The target is an HTH cro/C1-type domain-containing protein from Bacillales, possibly just one domain of it. The site lies mostly on helices toward its C-terminal end and a short loop between them.

Target sequence: MGKIKSNLHILMGEKKIRSINQLSKDTGISRPTLTRIYNDQSDRIEFETIYKLCNFFECSIGELFTIVEDDQE

Starting nanobody (VHH): QVQLVESGGGLVQAGGSLRLSCAASRRIDGVIFMAWFRQAPGKEREFVAKITWYYGTTTYGDSVKGRFTISRDNAEYLVYLQMDSLKPEDTAVYYCAARTIFYPARGEDDYGYWGQGTQVTVSS

Backbone model:
Amino acid sequence: MGKIKSNLHILMGEKKIRSINQLSKDTGISRPTLTRIYNDQSDRIEFETIYKLCNFFECSIGELFTIVEDDQE
Amino acid sequence: QVQLVESGGGLVQAGGSLRLSCAASRRIDGVIFMAWFRQAPGKEREFVAKITWYYGTTTYGDSVKGRFTISRDNAEYLVYLQMDSLKPEDTAVYYCAARTIFYPARGEDDYGYWGQGTQVTVSS
Repeated sequence: MGKIKSNLHILMGEKKIRSINQLSKDTGISRPTLTRIYNDQSDRIEFETIYKLCNFFECSIGELFTIVEDDQE
Repeated sequence: QVQLVESGGGLVQAGGSLRLSCAASRRIDGVIFMAWFRQAPGKEREFVAKITWYYGTTTYGDSVKGRFTISRDNAEYLVYLQMDSLKPEDTAVYYCAARTIFYPARGEDDYGYWGQGTQVTVSS
């Protein structure tokens, strides 16, 4: 099974959001939650968080997260 | 499955107003935003406006900014386009569209749901 990586840094760059603190203010999602997603350190994410981020960045789930396949190595 | 139905189109004189409505036949799971596009004869389809479903953020095409207002009914899957200060160049078929979290980003015209359109004609 592949690993899931966040594209949050890319999406923040495109929307010119320069800090997790600002994203937290704009989305209402906690800074610890966003930090874990940003650093690929989440082992679980609430569906509501995914929906909020997809709505905020106007993106699909597949744009928010990418699967990195093991056989790439 | 889900069908989008536009209404409220018609003939109006320049300077007048119209209000378009778009209704979904049933709940749209995972909707990100709903949008309006338009297409005049001989022209490419043009983005008009969109509204995101959770945060309610609105975006407008440059040609309609300040004259058109998109809104939604929070209790229904209804989206409105209030069109004020209409010009003859606003004459087009207006289409409603919706995008969900399940569709990959391929561009603004890669929406999963489209209406059949409603004609708006603005006479001078």

Numbering is sequential along each chain, not by an antibody scheme. All structures and binding outcomes here are predictions, with no measured affinities behind them.

At the start, the binder's CDR2 lies against target T27, Y51, K52, N55 and F56. CDR1 and CDR2 meet at target E58 in the loop, while CDR3 reaches target Y51, C54, S60, I61 and E63. Each variant is built on the working design, the best so far, and compared with it.

## Variant 1

V31L/A105R leaves computed binding about level. Binder position 31 hydrogen-bonds to target Y51 through its backbone, which leucine preserves. Binder A105 grazes target S60 and E63, and the arginine only grazes E63. Binder I101 loses its packing against target Y51. Neither edit is kept.

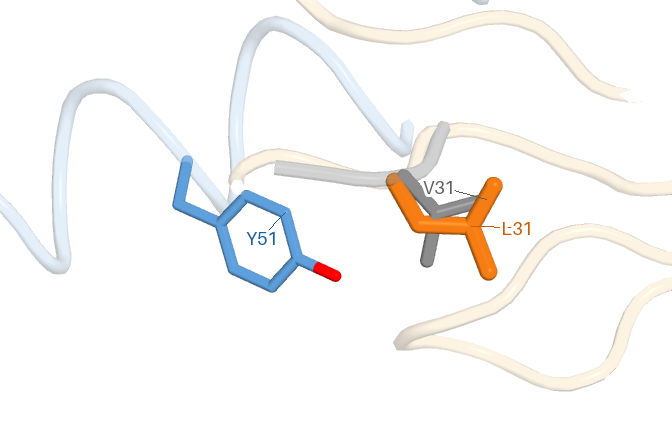
V31L beside target Y51, with the old side chain gray, the new one orange and target residues blue. Only one of the repeated predictions is pictured each time, with dashes for its possible hydrogen bonds; the description keeps to bonds found in a majority of the models.

## Variant 2

I32S/Y55L is predicted to bind far worse. Binder I32 rests against target E58 and C59, while binder Y55 hydrogen-bonds to the backbone of target T27 and lies against T27, K52, N55 and F56. Serine gives up nonpolar bulk and leucine lacks the hydroxyl, so either could be responsible. The model cannot place this variant reliably, and it is dropped.

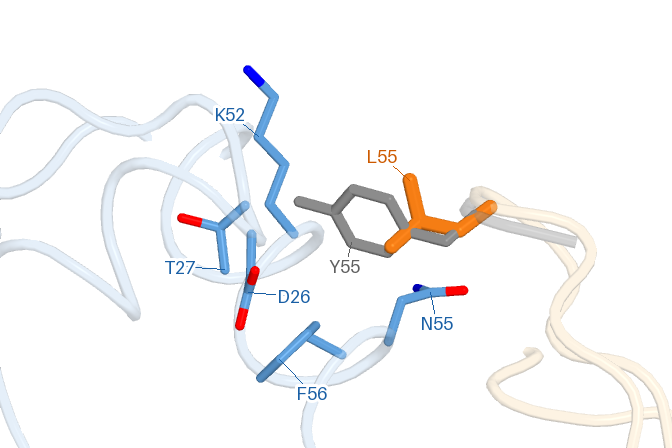
Y55L laid onto the earlier pose, among target T27, K52, N55 and F56.

## Variant 3

With I32K alone, computed binding goes down sharply. Lysine might seem a match for nearby target E58, yet no dependable complex emerges. The position probably needs a compact nonpolar side chain and tolerates a partly buried charge poorly. Binder I32 stays.

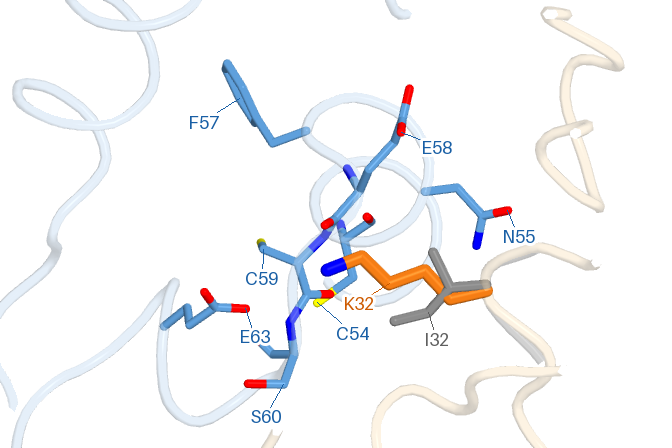
I32K laid onto the earlier pose, near target C54, N55, E58 and C59.

## Variant 4

Y54R is strongly disfavored by the calculation. Binder Y54 lies across target Y51, K52 and N55, and its backbone hydrogen-bonds to N55. Arginine removes the ring and would bring positive charge near target K52, which may explain why the binding geometry becomes uncertain. The tyrosine is retained.

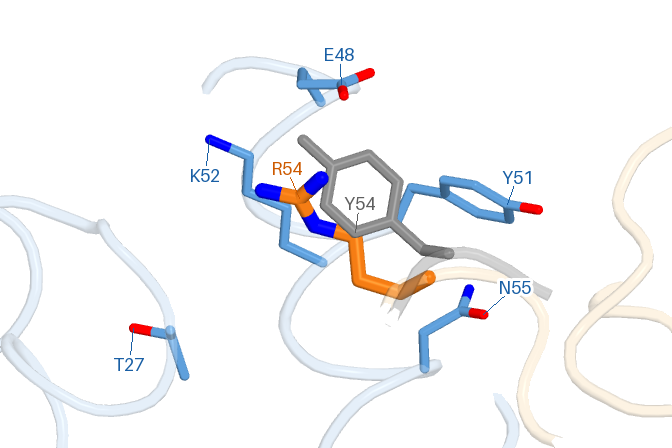
Y54R laid onto the earlier pose, near target E48, Y51, K52 and N55.

## Variant 5

Under Y54W/Y55D, the modelled interaction gets much weaker. Both binder tyrosines lean on target K52 and N55. Tryptophan enlarges one ring and aspartate replaces the other with a short, charged group. With no trustworthy placement and both changed together, their effects cannot be separated. The pair is discarded.

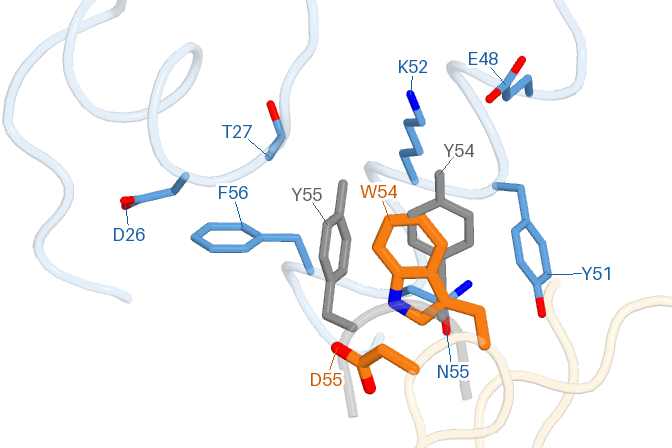
Y54W/Y55D with target T27, Y51, K52, N55 and F56.

## Variant 6

T52Q/A105R is predicted to bind better. Binder Q52 keeps threonine's packing against target E58 and adds a hydrogen bond to it, plausibly through its longer reach. Where alanine made little contact, binder R105 forms salt bridges with target E14 and E63, lies against E58, C59 and E63, and makes a backbone hydrogen bond to E63. Binder R99 loses its own bridge to target E63.

Arginine suits this acidic patch, but it brought no gain alongside V31L in variant 1, so the credit belongs to the pair. Both edits enter the working design.

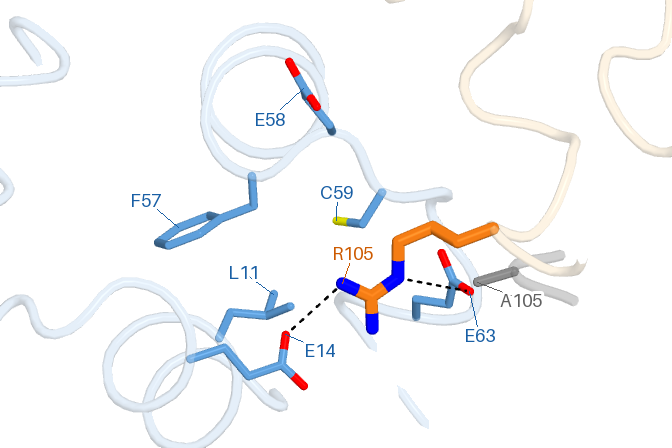
A105R among target E14, E58, C59 and E63.

## Variant 7

Y103W makes little difference to predicted binding. In the working design binder Y103 only brushes target S60, and tryptophan does the same. Binder R99 regains its salt bridge with target E63, without evident benefit. The edit is not carried forward.

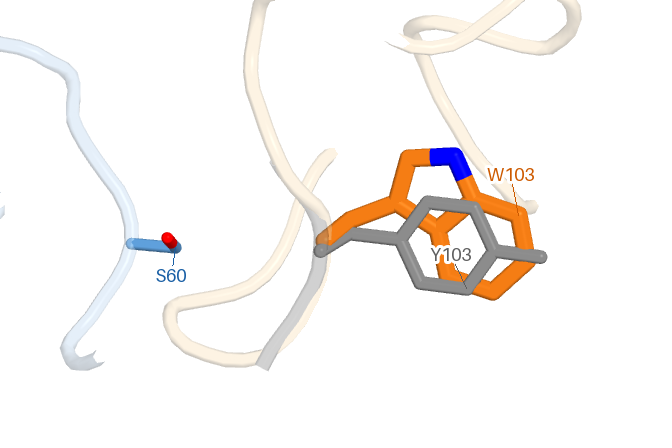
Y103W beside target S60.

## Variant 8

Computed binding goes down with G30A/W53G. Binder position 30 remains at the fringe of target Y51, and position 53 keeps its backbone hydrogen bond to target N55. The changes fall on neighbors: binder I32 stops packing against target N55, and binder Q52 against target E58, although binder V31 gains a backbone hydrogen bond to N55. Glycine may loosen CDR2, but neither edit is tested alone. Both are dropped.

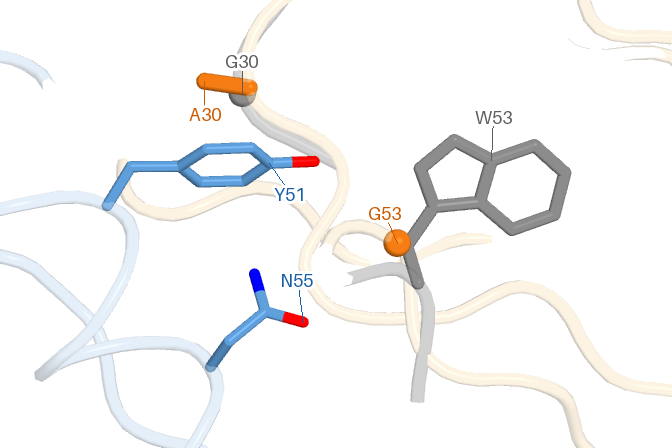
G30A/W53G near target Y51 and N55.

## Variant 9

G30Y/I32E is much less likely to bind, by the model. In the working design binder G30 skims target Y51, and binder I32 rests on target N55. The variant has no reliable placement. Glutamate near target E58 could be repelled, consistent with the other polar replacements of I32, though the bulky tyrosine may contribute. The working design stands.

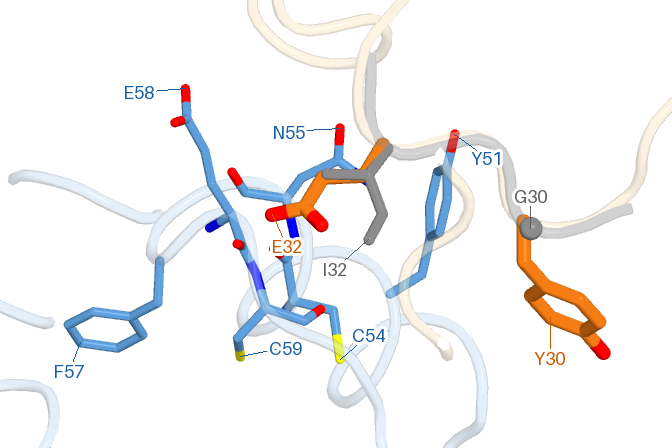
G30Y/I32E laid onto the earlier pose, near target Y51, N55, E58 and C59.

## Variant 10

I101W makes the modelled interaction weaker. Tryptophan keeps isoleucine's contacts with target Y51, C54 and I61, including the backbone-to-backbone hydrogen bond with I61, and also reaches target I50. Binder I32 gains contact with target Y51, and binder R99 bridges to target E63. However, binder R105 loses its salt bridge to target E14, its packing against C59 and its backbone bond to E63. The large ring may shift CDR3, and it is not kept.

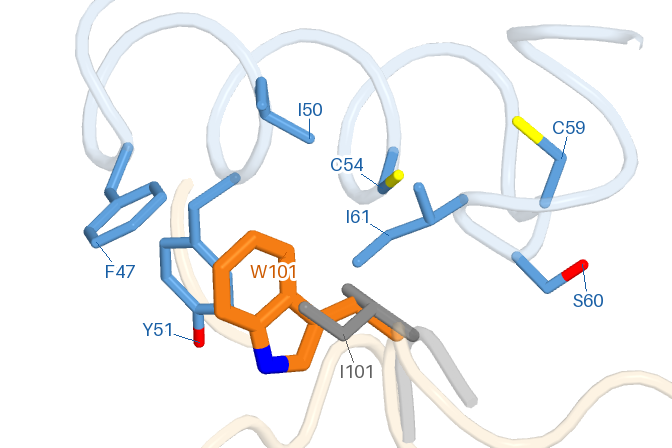
I101W among target I50, Y51, C54 and I61.

## Variant 11

For Y54H/Y55S, predicted binding falls steeply. In the working design both binder tyrosines combine packing with hydrogen bonding, Y54 to target E48 and Y55 to the backbone of target T27. The smaller replacements probably cover less surface and fall short of those partners. The model settles on no convincing complex, and both tyrosines stay.

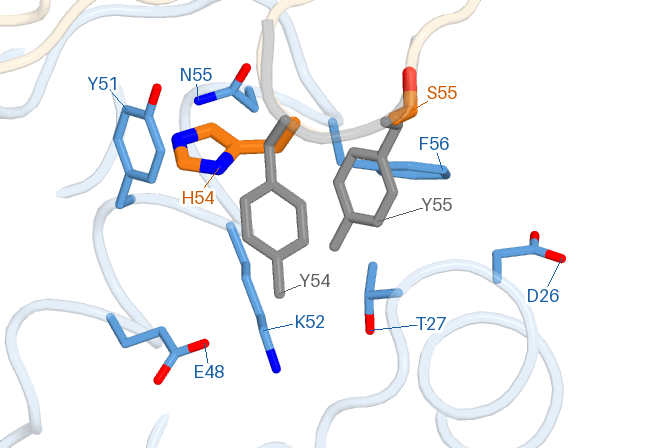
Y54H/Y55S laid onto the earlier pose, near target T27, E48, Y51, K52 and N55.

## Variant 12

The calculation disfavors I101M/F102I. Binder M101 preserves the contacts with target Y51, C54 and I61. Binder F102 had rested against target I61, whereas I102 merely brushes S60. Binder Y54 also loses its hydrogen bond to target E48. Losing the phenyl ring is a plausible cause, though not an isolated one. The pair is set aside.

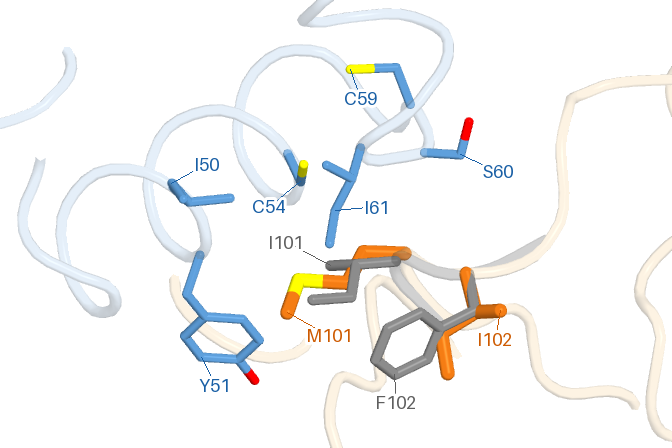
I101M/F102I with target Y51, C54, S60 and I61.

## Variant 13

V31Q/Y55N is predicted to bind much worse. Glutamine could in principle keep binder V31's backbone bond to target Y51, but asparagine is probably too short to span target T27, K52, N55 and F56 as tyrosine does. That reading is tentative, since the variant cannot be positioned with confidence. Neither edit is adopted.

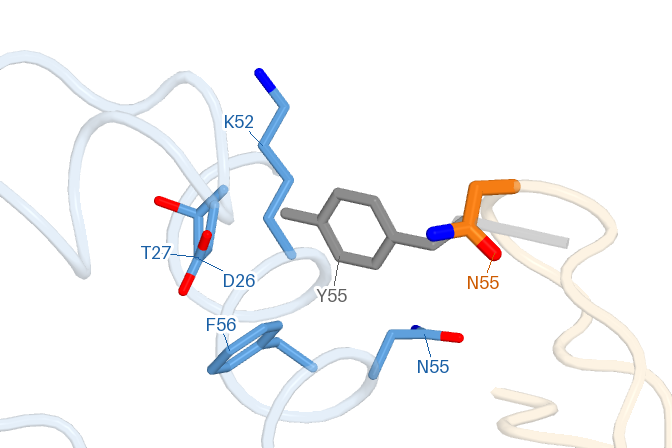
Y55N with target T27, K52, N55 and F56.

## Variant 14

With Y103E, the modelled interaction is essentially unchanged. Glutamate, like tyrosine and tryptophan, makes only glancing contact with target S60. Such different side chains faring alike suggests that this position contributes little. Binder Y103 remains.

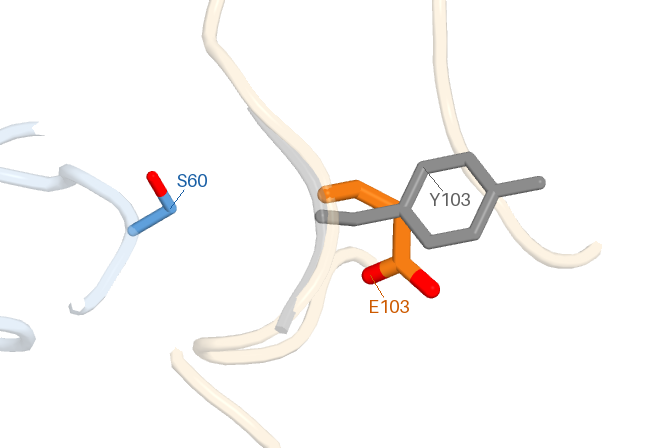
Y103E beside target S60.

## Variant 15

Y55L on its own sends computed binding far down. Leucine is hydrophobic, but it cannot hydrogen-bond to the backbone of target T27 and offers no flat ring to K52, N55 and F56. This edit from variant 2 is enough to leave the complex unresolved even with binder I32 intact. Whether ring or hydroxyl matters more remains open. The tyrosine is kept.

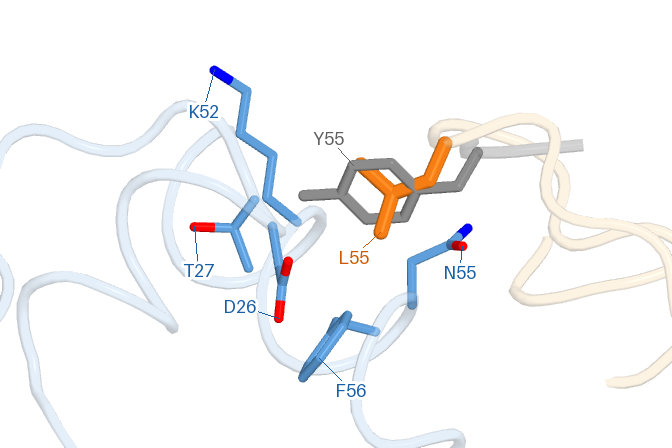
Y55L among target T27, K52, N55 and F56.

## Variant 16

With V31L/I101M, computed binding goes up. Binder L31 keeps the backbone hydrogen bond to target Y51 and adds one to N55. Binder M101 holds isoleucine's contacts with target Y51, C54 and I61. Binder R99 regains target E63, while binder Y54 loses target E48 and binder R105 loses target E14 and C59.

These mixed changes do not clearly explain the gain. Flexible methionine may fit well when binder F102 is present, unlike in variant 12, but neither edit is isolated. Both join the working design.

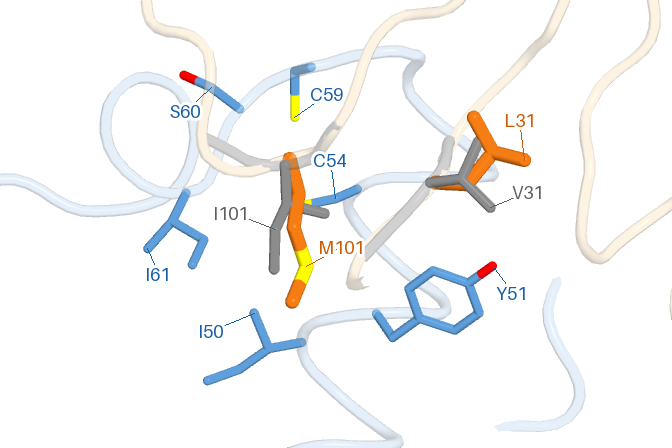
V31L/I101M with target I50, Y51, C54 and I61.

## Variant 17

F33L is favored by the calculation. Leucine sits against target E58, as phenylalanine did. Binder I32 gains packing against target Y51, and binder R105 recovers its salt bridge to target E14 and its contact with C59. Binder L31 loses its bond to target N55, and binder R99 its bridge to target E63. The smaller side chain may let the surrounding loops settle more snugly. The edit is kept.

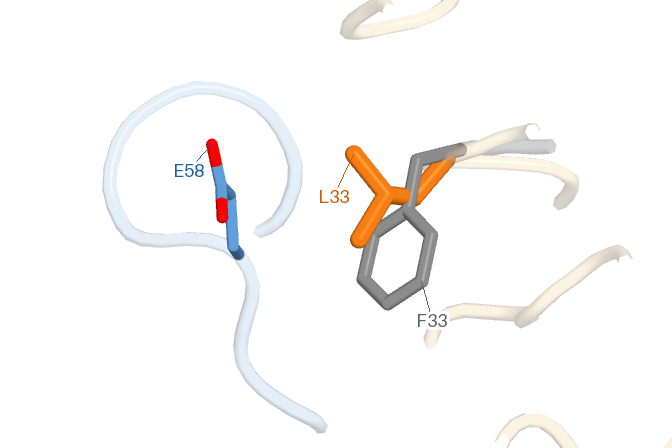
F33L beside target E58.

## The final design

Variant 17 is the best overall. It carries V31L/F33L/T52Q/I101M/A105R, has a confidently modelled interface and is predicted to bind far better than the start.

Final sequence: QVQLVESGGGLVQAGGSLRLSCAASRRIDGLILMAWFRQAPGKEREFVAKIQWYYGTTTYGDSVKGRFTISRDNAEYLVYLQMDSLKPEDTAVYYCAARTMFYPRRGEDDYGYWGQGTQVTVSS

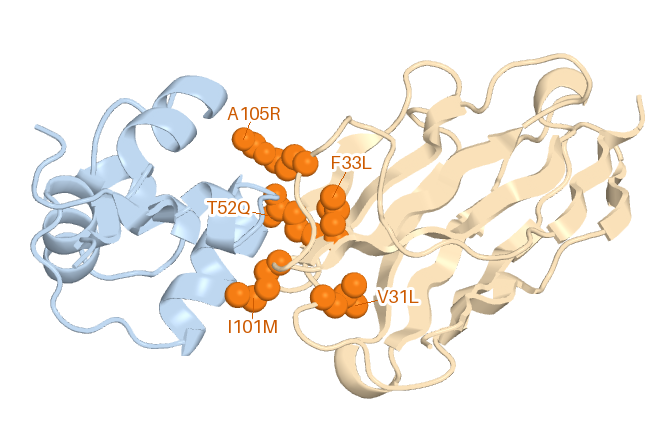
The final complex, target pale blue and binder pale orange, with side chains that differ from the start as orange spheres.

## What the target wants

The predictions favor an interface built on binder I32, Y54 and Y55. The nonpolar isoleucine sits among target Y51, C54, N55, E58 and C59. The tyrosines cover the helix around target K52 and N55, with Y55 bonding to the backbone of target T27.

For the acidic side of the site, the model prefers positive charges and hydrogen-bond donors: binder K50 and Q52 at target E58, and binder R105 at target E14 and E63. Leucine is favored over phenylalanine at binder position 33. Around target I61, it favors a medium-sized nonpolar residue at binder position 101, with F102 retained. Binder L31 and W53 bond through their backbones, and position 103 tolerates both replacements tried.

The predictions argue against polar or charged residues at binder position 32, replacing either tyrosine at 54 and 55, and tryptophan at 101. Less certainly, they also discourage glycine at 53 and removing the ring at 102.